Client: Which surface of the target does this nanobody cover? The target is a DUF2850 domain-containing protein from Vibrio.
Target sequence: MVHKSSALRSSRSRFLFVIPLAIVCVFGYFHQQSVDPRKVYGVWVEVDAPPYQSDTLELSSSGVVINNRLVSTSFEFDGKQVTIITGEGATVYVVTGPFDSPRLKRIVPVSPIKQFAKIMM
Starting nanobody: QVQLVETGGGSVQAGDSLTLSCAASERGVFDRAVGWYRQVPGKEREPVAALFVVAGSTNYADSVEGRFTISRDNAKNTMYLRMSSLKPEDTAVYYCAAAGKSRGGRYSMYWGQGTQVTVSS

Computed backbone of the complex, before any changes:
Amino acid sequence: MVHKSSALRSSRSRFLFVIPLAIVCVFGYFHQQSVDPRKVYGVWVEVDAPPYQSDTLELSSSGVVINNRLVSTSFEFDGKQVTIITGEGATVYVVTGPFDSPRLKRIVPVSPIKQFAKIMM
Amino acid sequence: QVQLVETGGGSVQAGDSLTLSCAASERGVFDRAVGWYRQVPGKEREPVAALFVVAGSTNYADSVEGRFTISRDNAKNTMYLRMSSLKPEDTAVYYCAAAGKSRGGRYSMYWGQGTQVTVSS
């Protein structure tokens, strides 16, 4: 008589565990897509600076190139902000602007004002 | 004036391979960030492949990853796109591009005039 009650509990338990696990996996997948650093890969050029004083910023899977020099082998991206740590300290940019014309606006250090526009994806 | 000239386009059948070449009129054009783009009539130009020379990394559109390879031959001052396992969906005008400084000092993109690739079923 023990076999009937075990079968019923086992069937309900399988459904109860499978559904929550699937929900966690879906949330984990979308979170990973939202912080994908590929969103900021490319060549970025400083706006509103004289041409001979305009900086370039290149972000890729191999790190950060500033003015044709590799300054870090990595950067952090949290979905909104890019953080670059070098021997000179930390620099932080926020991604702003429309999807098809994004900007990187420096927020650490705040001054002087510095923004970049993407010219190559 | 920097000029980029694409060659190697043509008509092929699905499953075939084709290699595009991009020659530059000046040296140093392919020493920073270089890439290939494509455009289907009536649609916006889209990125296909990028080579970040200083960082030493590549980036590919999801639709071509594993099938296309960007490279350069510095001695020949030439950039390449090797396309294998071609599909009808790869039919487009292909443009090479390089990021660099103009004579006016502003960092921008140099573009080729494009080469047609047609893939038949």
């Amino acid at each position: 008589m023990v076999h009937k009650s075990s079968a019923l509990r086992s069937s309900r338990s399988r459904f109860l565990f499978v559904i929550p696990l699937a929900i966690v996996c879906v949330f984990g997948y979308f979170h990973q897509q939202s912080v994908d650093p590929r969103k900021v890969y490319g060549v970025w050029v400083e706006v509103d600076a004289p041409p001979y004083q305009s900086d370039t910023l290149e972000l890729s899977s191999s790190g950060v190139v500033i003015n044709n020099r590799l300054v870090s082998t990595s950067f952090e991206f949290d979905g909104k902000q890019v953080t670059i740590i070098t021997g000179e300290g930390a620099t932080v940019y926020v991604v702003t602007g429309p999807f098809d014309s994004p900007r990187l606006k420096r927020i650490v250090p705040v001054s002087p004002i510095k923004q970049f526009a993407k010219i190559m994806m | 004036q920097v000029q980029l000239v694409e060659t190697g386009g043509g008509s092929v059948q699905a499953g075939d391979s084709l290699t595009l070449s991009c020659a530059a009129s000046e040296r140093g054009v392919f020493d920073r960030a270089v890439g290939w783009y494509r455009q289907v009539p009536g649609k916006e130009r889209e990125p296909v492949a990028a080579l970040f020379v200083v960082a030493g990394s590549t980036n590919y559109a999801d639709s071509v990853e594993g099938r296309f390879t960007i490279s350069r031959d510095n001695a020949k001052n030439t950039m390449y796109l090797r396309m294998s396992s071609l599909k009808p969906e790869d039919t487009a005008v292909y443009y090479c591009a390089a990021a660099g400084k103009s004579r006016g000092g502003r960092y921008s993109m140099y573009w080729g005039q494009g080469t047609q690739v047609t893939v038949s079923s």

Consultant: It covers a group of strands bearing Val43, Val45, Glu58 and Val65, loops around Ser60 and Asn68, some helical residues, and the C-terminal Ile119, Met120 and Met121. Both chains are numbered sequentially, without an antibody scheme. Every structure and outcome here is a prediction, with no measured affinity behind it.

Client: The binder's CDR1 residues Val34 and Gly35 graze target Met120. If we make p.Val34Tyr and p.Gly35Tyr, do we lose affinity?

Consultant: Yes, predicted affinity falls sharply, and no reliable pose emerges. Two aromatic rings may be too bulky here, though their effects can't be separated.

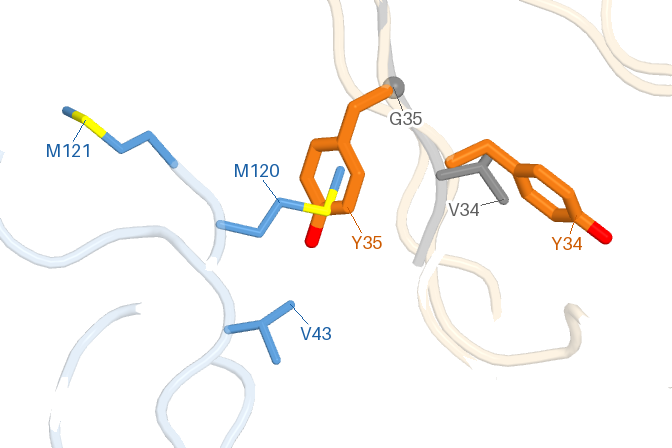
The p.Val34Tyr and p.Gly35Tyr variant overlaid on the parent's pose near Val43, Met120 and Met121, with old side chains gray, new ones orange and target residues blue. Throughout, dashed lines are the polar contacts of just the one model drawn; the text counts only contacts that most of the models share.

Client: Arg106 in CDR3 rests against target Pro51. Is p.Arg106Tyr something I'd regret ordering, binding-wise?

Consultant: Probably; predicted binding gets much worse, with no dependable placement. Tyrosine often stacks well on proline, so arginine's charge or flexibility may matter here.

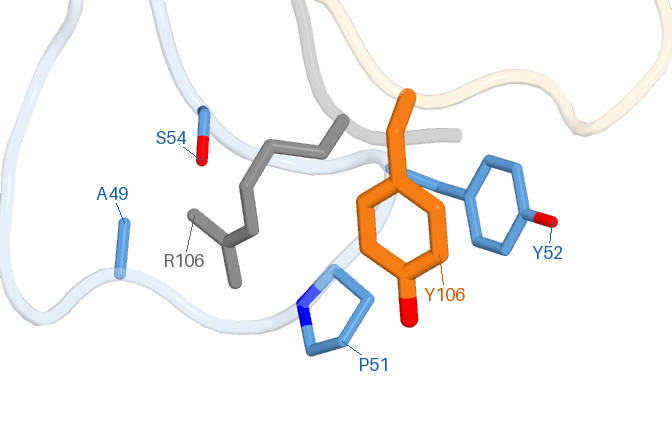
The p.Arg106Tyr change beside target Pro51, Tyr52 and Ser54.

Client: Val34 skims Met120, and Ala55 in CDR2 makes a backbone hydrogen bond to target Ser62. Is p.Val34Met with p.Ala55Leu worth pursuing for binding?

Consultant: No, it's predicted to bind far worse, and its position is uncertain. Both side chains grow, so either could cause crowding.

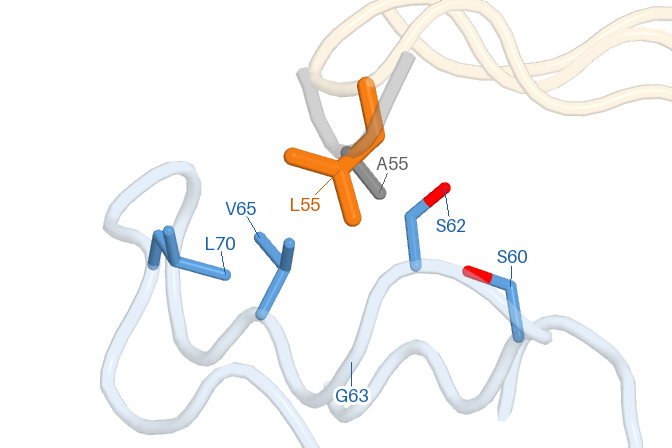
The p.Ala55Leu change near target Ser62, Val65 and Leu70.

Client: Ser57 in CDR2 hydrogen-bonds to target Ser60, and Ser108 in CDR3 brushes Ile119. Label p.Ser57Pro with p.Ser108Tyr as gain, loss or neutral for binding.

Consultant: A large predicted loss, with no trustworthy complex. Proline removes the hydroxyl and constrains the backbone, while tyrosine adds bulk; either might be responsible.

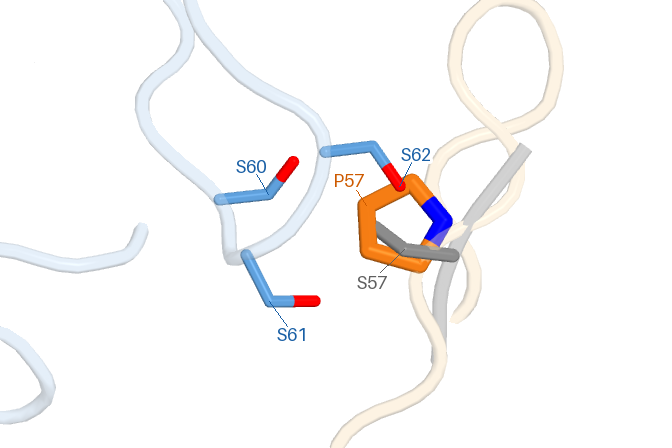
The p.Ser57Pro change overlaid on the parent's pose beside target Ser60, Ser61 and Ser62.

Client: Starting from those same serine contacts, do we lose affinity with p.Ser57Ile and p.Ser108Thr?

Consultant: Yes, computed affinity falls. Ile57 lies against target Ser60 and Ser61 without the hydrogen bond, and Thr108 still only brushes Ile119. The binder's Phe52 trades contact with Ser60 for Val43. That polar loop may prefer a hydroxyl partner, but the changes come together.

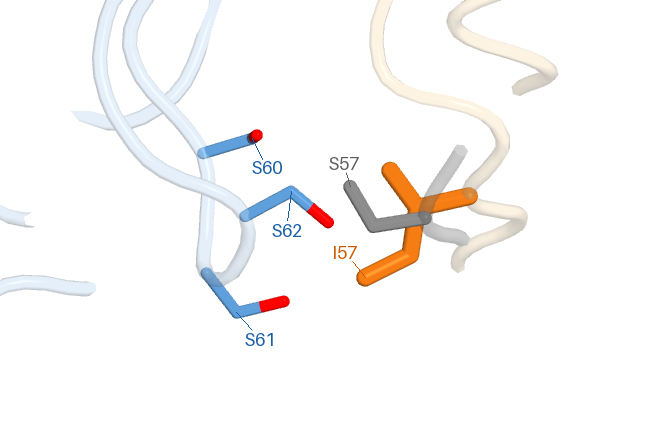
The p.Ser57Ile change against target Ser60, Ser61 and Ser62.

Client: Gly35 grazes Met120, while Val54 in CDR2 sits on target Val65 and Asn68. Would I regret ordering p.Gly35Asp with p.Val54Lys?

Consultant: Probably; expected binding is much worse, and the pose is unresolved. Both changes put charges beside nonpolar target side chains, where shedding water could be costly.

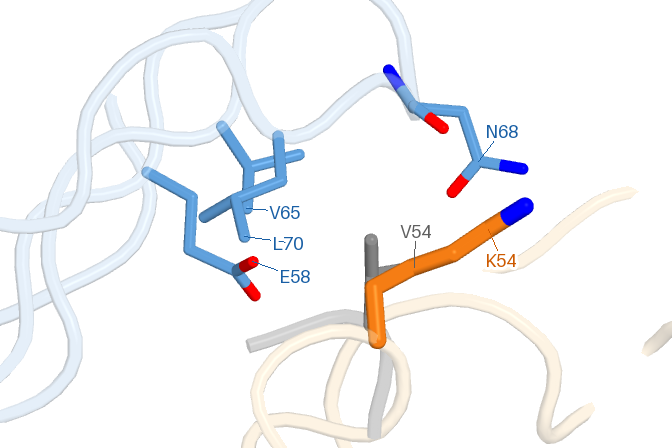
The p.Val54Lys change overlaid on the parent's pose near target Glu58, Val65, Asn68 and Leu70.

Client: Arg32 in CDR1 leans on target Asn68, and Phe52 in CDR2 covers Gly42, Glu58 and Ser60. Is p.Arg32Ser with p.Phe52Arg worth pursuing?

Consultant: No, it's predicted to bind worse. Ser32 hydrogen-bonds to Asn68. Arg52 keeps touching Glu58 and Ser60, adding a salt bridge to Glu58 and a hydrogen bond to Met121's backbone, but leaves Gly42. The new polar bonds may not repay the packing given up.

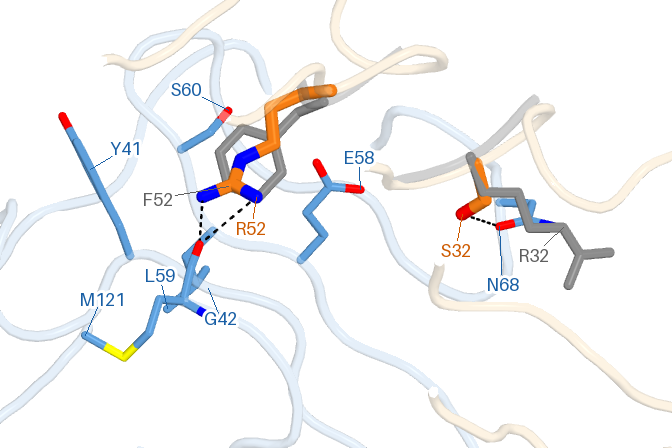
The p.Phe52Arg and p.Arg32Ser changes among target Gly42, Glu58, Ser60, Asn68 and Met121.

Client: Given Val34's faint contact with Met120, how would you label p.Val34Ala alone?

Consultant: A predicted loss. Ala34 keeps that faint contact, and the binder's Arg32 gains a hydrogen bond to target Thr56, so the contacts don't explain it. This position usually faces a nanobody's core, where valine may be the right size to support CDR1.

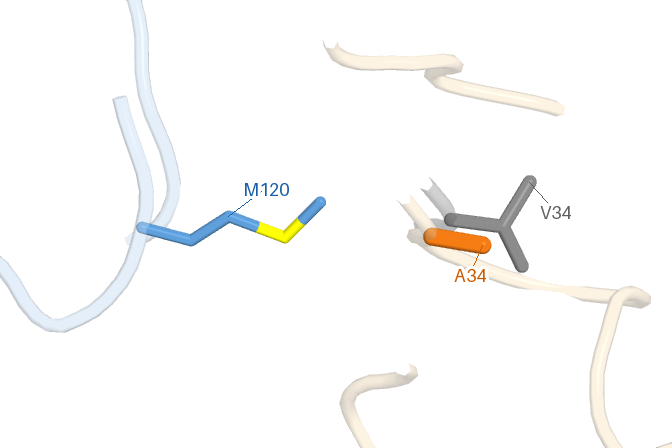
The p.Val34Ala change near target Met120.

Client: Arg32 contacts target Asn68, and Arg106 contacts Pro51. If we make p.Arg32Lys and p.Arg106Glu, do we lose affinity?

Consultant: Yes, predicted affinity drops steeply, with no convincing pose. Lysine preserves a charge and glutamate reverses one. Since tyrosine at 106 also fares badly, I suspect that position, without being able to clear Lys32.

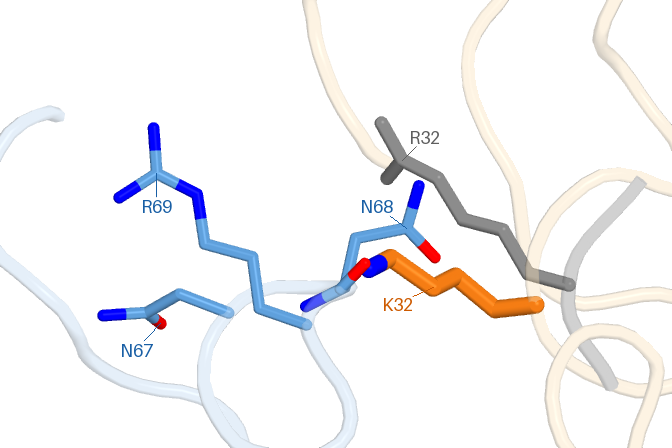
The p.Arg32Lys change overlaid on the parent's pose near target Asn67, Asn68 and Arg69.

Client: Ala33 in CDR1 sits against target Met120, and Ala50 in CDR2 lightly meets Met120 and Met121. Would I regret p.Ala33Gln with p.Ala50Gly?

Consultant: Probably; modelled binding is far worse, and no arrangement is reliable. Glycine might loosen the start of CDR2, but this pair can't tell us which change is responsible.

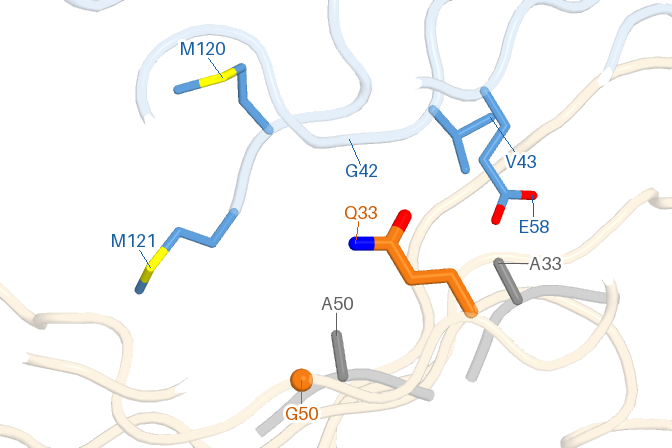
The p.Ala33Gln and p.Ala50Gly changes near target Val43, Glu58, Met120 and Met121.

Client: Val54 rests on target Val65 and Asn68. Is p.Val54Ile worth pursuing?

Consultant: Yes, it's predicted to bind better, and this design becomes the parent sequence. Ile54 has the same partners. Its extra carbon probably fills the space beside Val65 more snugly while staying branched and nonpolar.

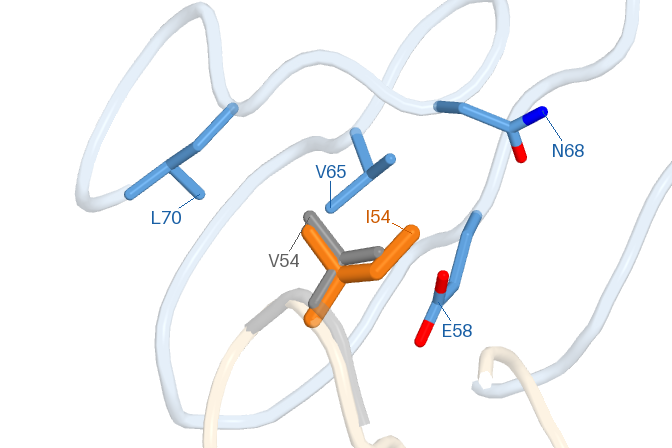
The p.Val54Ile change beside target Val65, Asn68 and Leu70.

Client: Phe52 covers target Gly42, Glu58 and Ser60. Is p.Phe52Trp a gain, a loss or neutral?

Consultant: A predicted loss. Trp52 keeps those partners and reaches Met120 and Met121. However, the binder's Ala50 loses Met121, and Ser57 switches its hydrogen bond from Ser60 to Ser62. The larger ring seems to displace its neighbours.

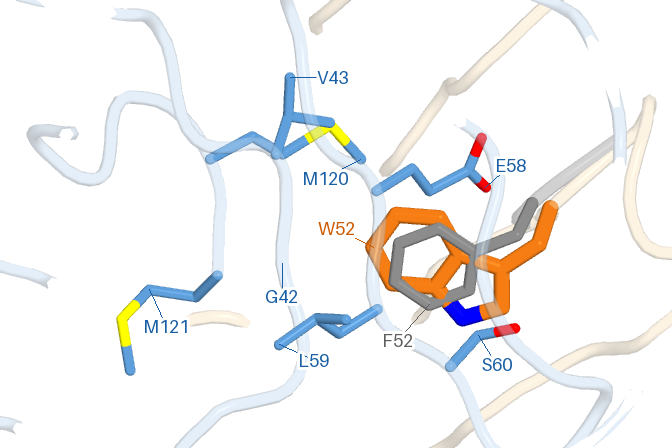
The p.Phe52Trp change among target Gly42, Glu58, Ser60, Met120 and Met121.

Client: In this parent sequence, Ala55 only skims target Glu58, Ser60, Ser62 and Val65. Does p.Ala55Leu alone cost affinity?

Consultant: Yes, computed affinity falls heavily. Leu55 presses against Ser62, Gly63, Val65 and Leu70. The binder's Arg32 gains a salt bridge to Glu58 and Phe52 reaches Val43, but CDR3's Ala99 and Tyr107 both lose Val43. Leucine may wedge the binder out of position, which would also fit its earlier pairing with p.Val34Met.

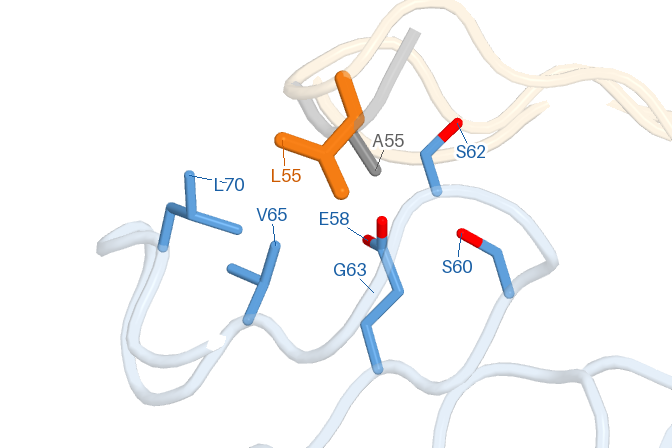
The p.Ala55Leu change near target Ser62, Gly63, Val65 and Leu70.

Client: Ala33 touches target Met120, and Met109 in CDR3 lies on Ile119 and Met120. Would I regret ordering p.Ala33Gln with p.Met109Leu?

Consultant: No, predicted binding improves greatly, making this the new parent sequence. Gln33 contacts Val43 and hydrogen-bonds to Glu58 and Asn68, while Leu109 keeps methionine's partners. The binder's Asn59 gains a hydrogen bond to Met121's backbone and Tyr107 one to Asn68, although Ala50 loses Met121 and Ala99 loses Val43.

Glutamine's amide can both donate and accept hydrogen bonds, which plausibly suits this site, but neither change is tested alone. Its poor showing alongside p.Ala50Gly suggests that its surroundings matter.

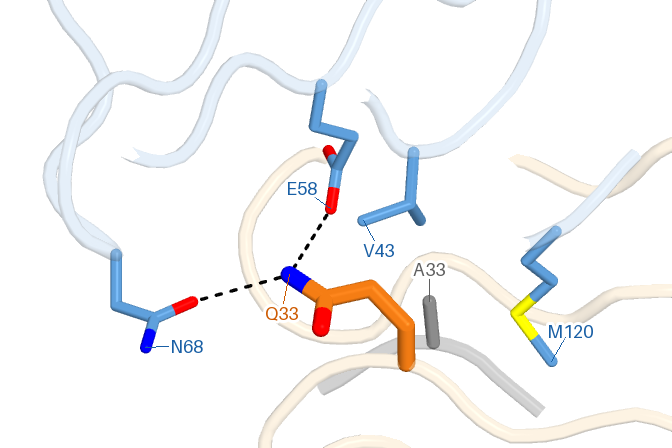
The p.Ala33Gln change among target Val43, Glu58, Asn68 and Met120.

Client: In CDR2, Ser57 hydrogen-bonds to target Ser60, and Asn59 to Met121's backbone. Is p.Ser57His with p.Asn59Lys worth pursuing?

Consultant: No, it's expected to bind much worse, with no credible pose. Longer side chains may disrupt both bonds, so the parent sequence stays.

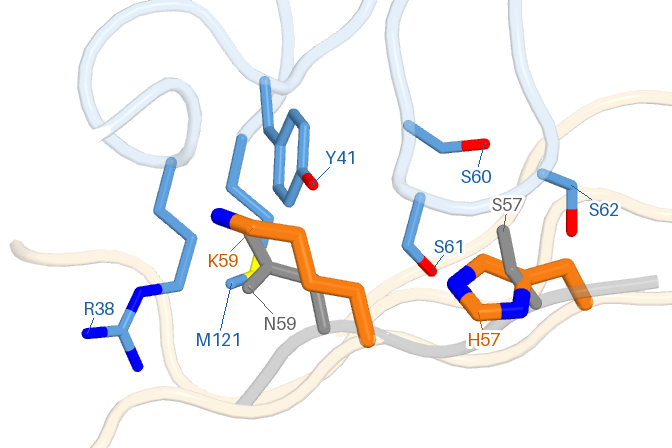
The p.Ser57His and p.Asn59Lys changes near target Arg38, Ser60, Ser62 and Met121.

Client: Which design comes out best overall?

Consultant: The one carrying p.Ala33Gln, p.Val54Ile and p.Met109Leu. It has a confidently modelled interface and is predicted to bind far better than the start.
Final nanobody: QVQLVETGGGSVQAGDSLTLSCAASERGVFDRQVGWYRQVPGKEREPVAALFVIAGSTNYADSVEGRFTISRDNAKNTMYLRMSSLKPEDTAVYYCAAAGKSRGGRYSLYWGQGTQVTVSS

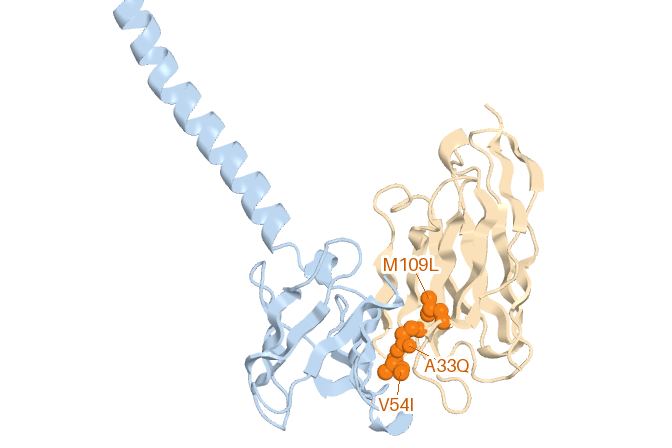
The final complex, with the target pale blue, the binder pale orange and side chains that differ from the start as orange spheres.

Client: So what does this target want from a binder?

Consultant: The predictions favor closely fitted nonpolar side chains: Phe52 over target Gly42, Glu58 and Ser60, Ile54 on Val65, Leu109 on Ile119 and Met120, and Tyr107 on Val45 and Thr56. Neutral polar groups complete the centre, with Gln33 bonding to Glu58 and Asn68, Tyr107 to Asn68, Ser57 to Ser60, and Asn59 to Met121's backbone. The binder's framework supplies Pro47 against Met121 and acidic Asp62 and Glu65 opposite Arg38, though these positions are never varied.

The predictions also favor keeping the binder's Val34 and Arg106, even though neither is a main contact in the final model. They argue against extra bulk at 52 and 55 and, less certainly because those changes come in pairs, against charges at 35, 52 and 54 or replacing Arg32, Ala50 or Ser57. Added contacts appear to help only when the rest of the interface still fits.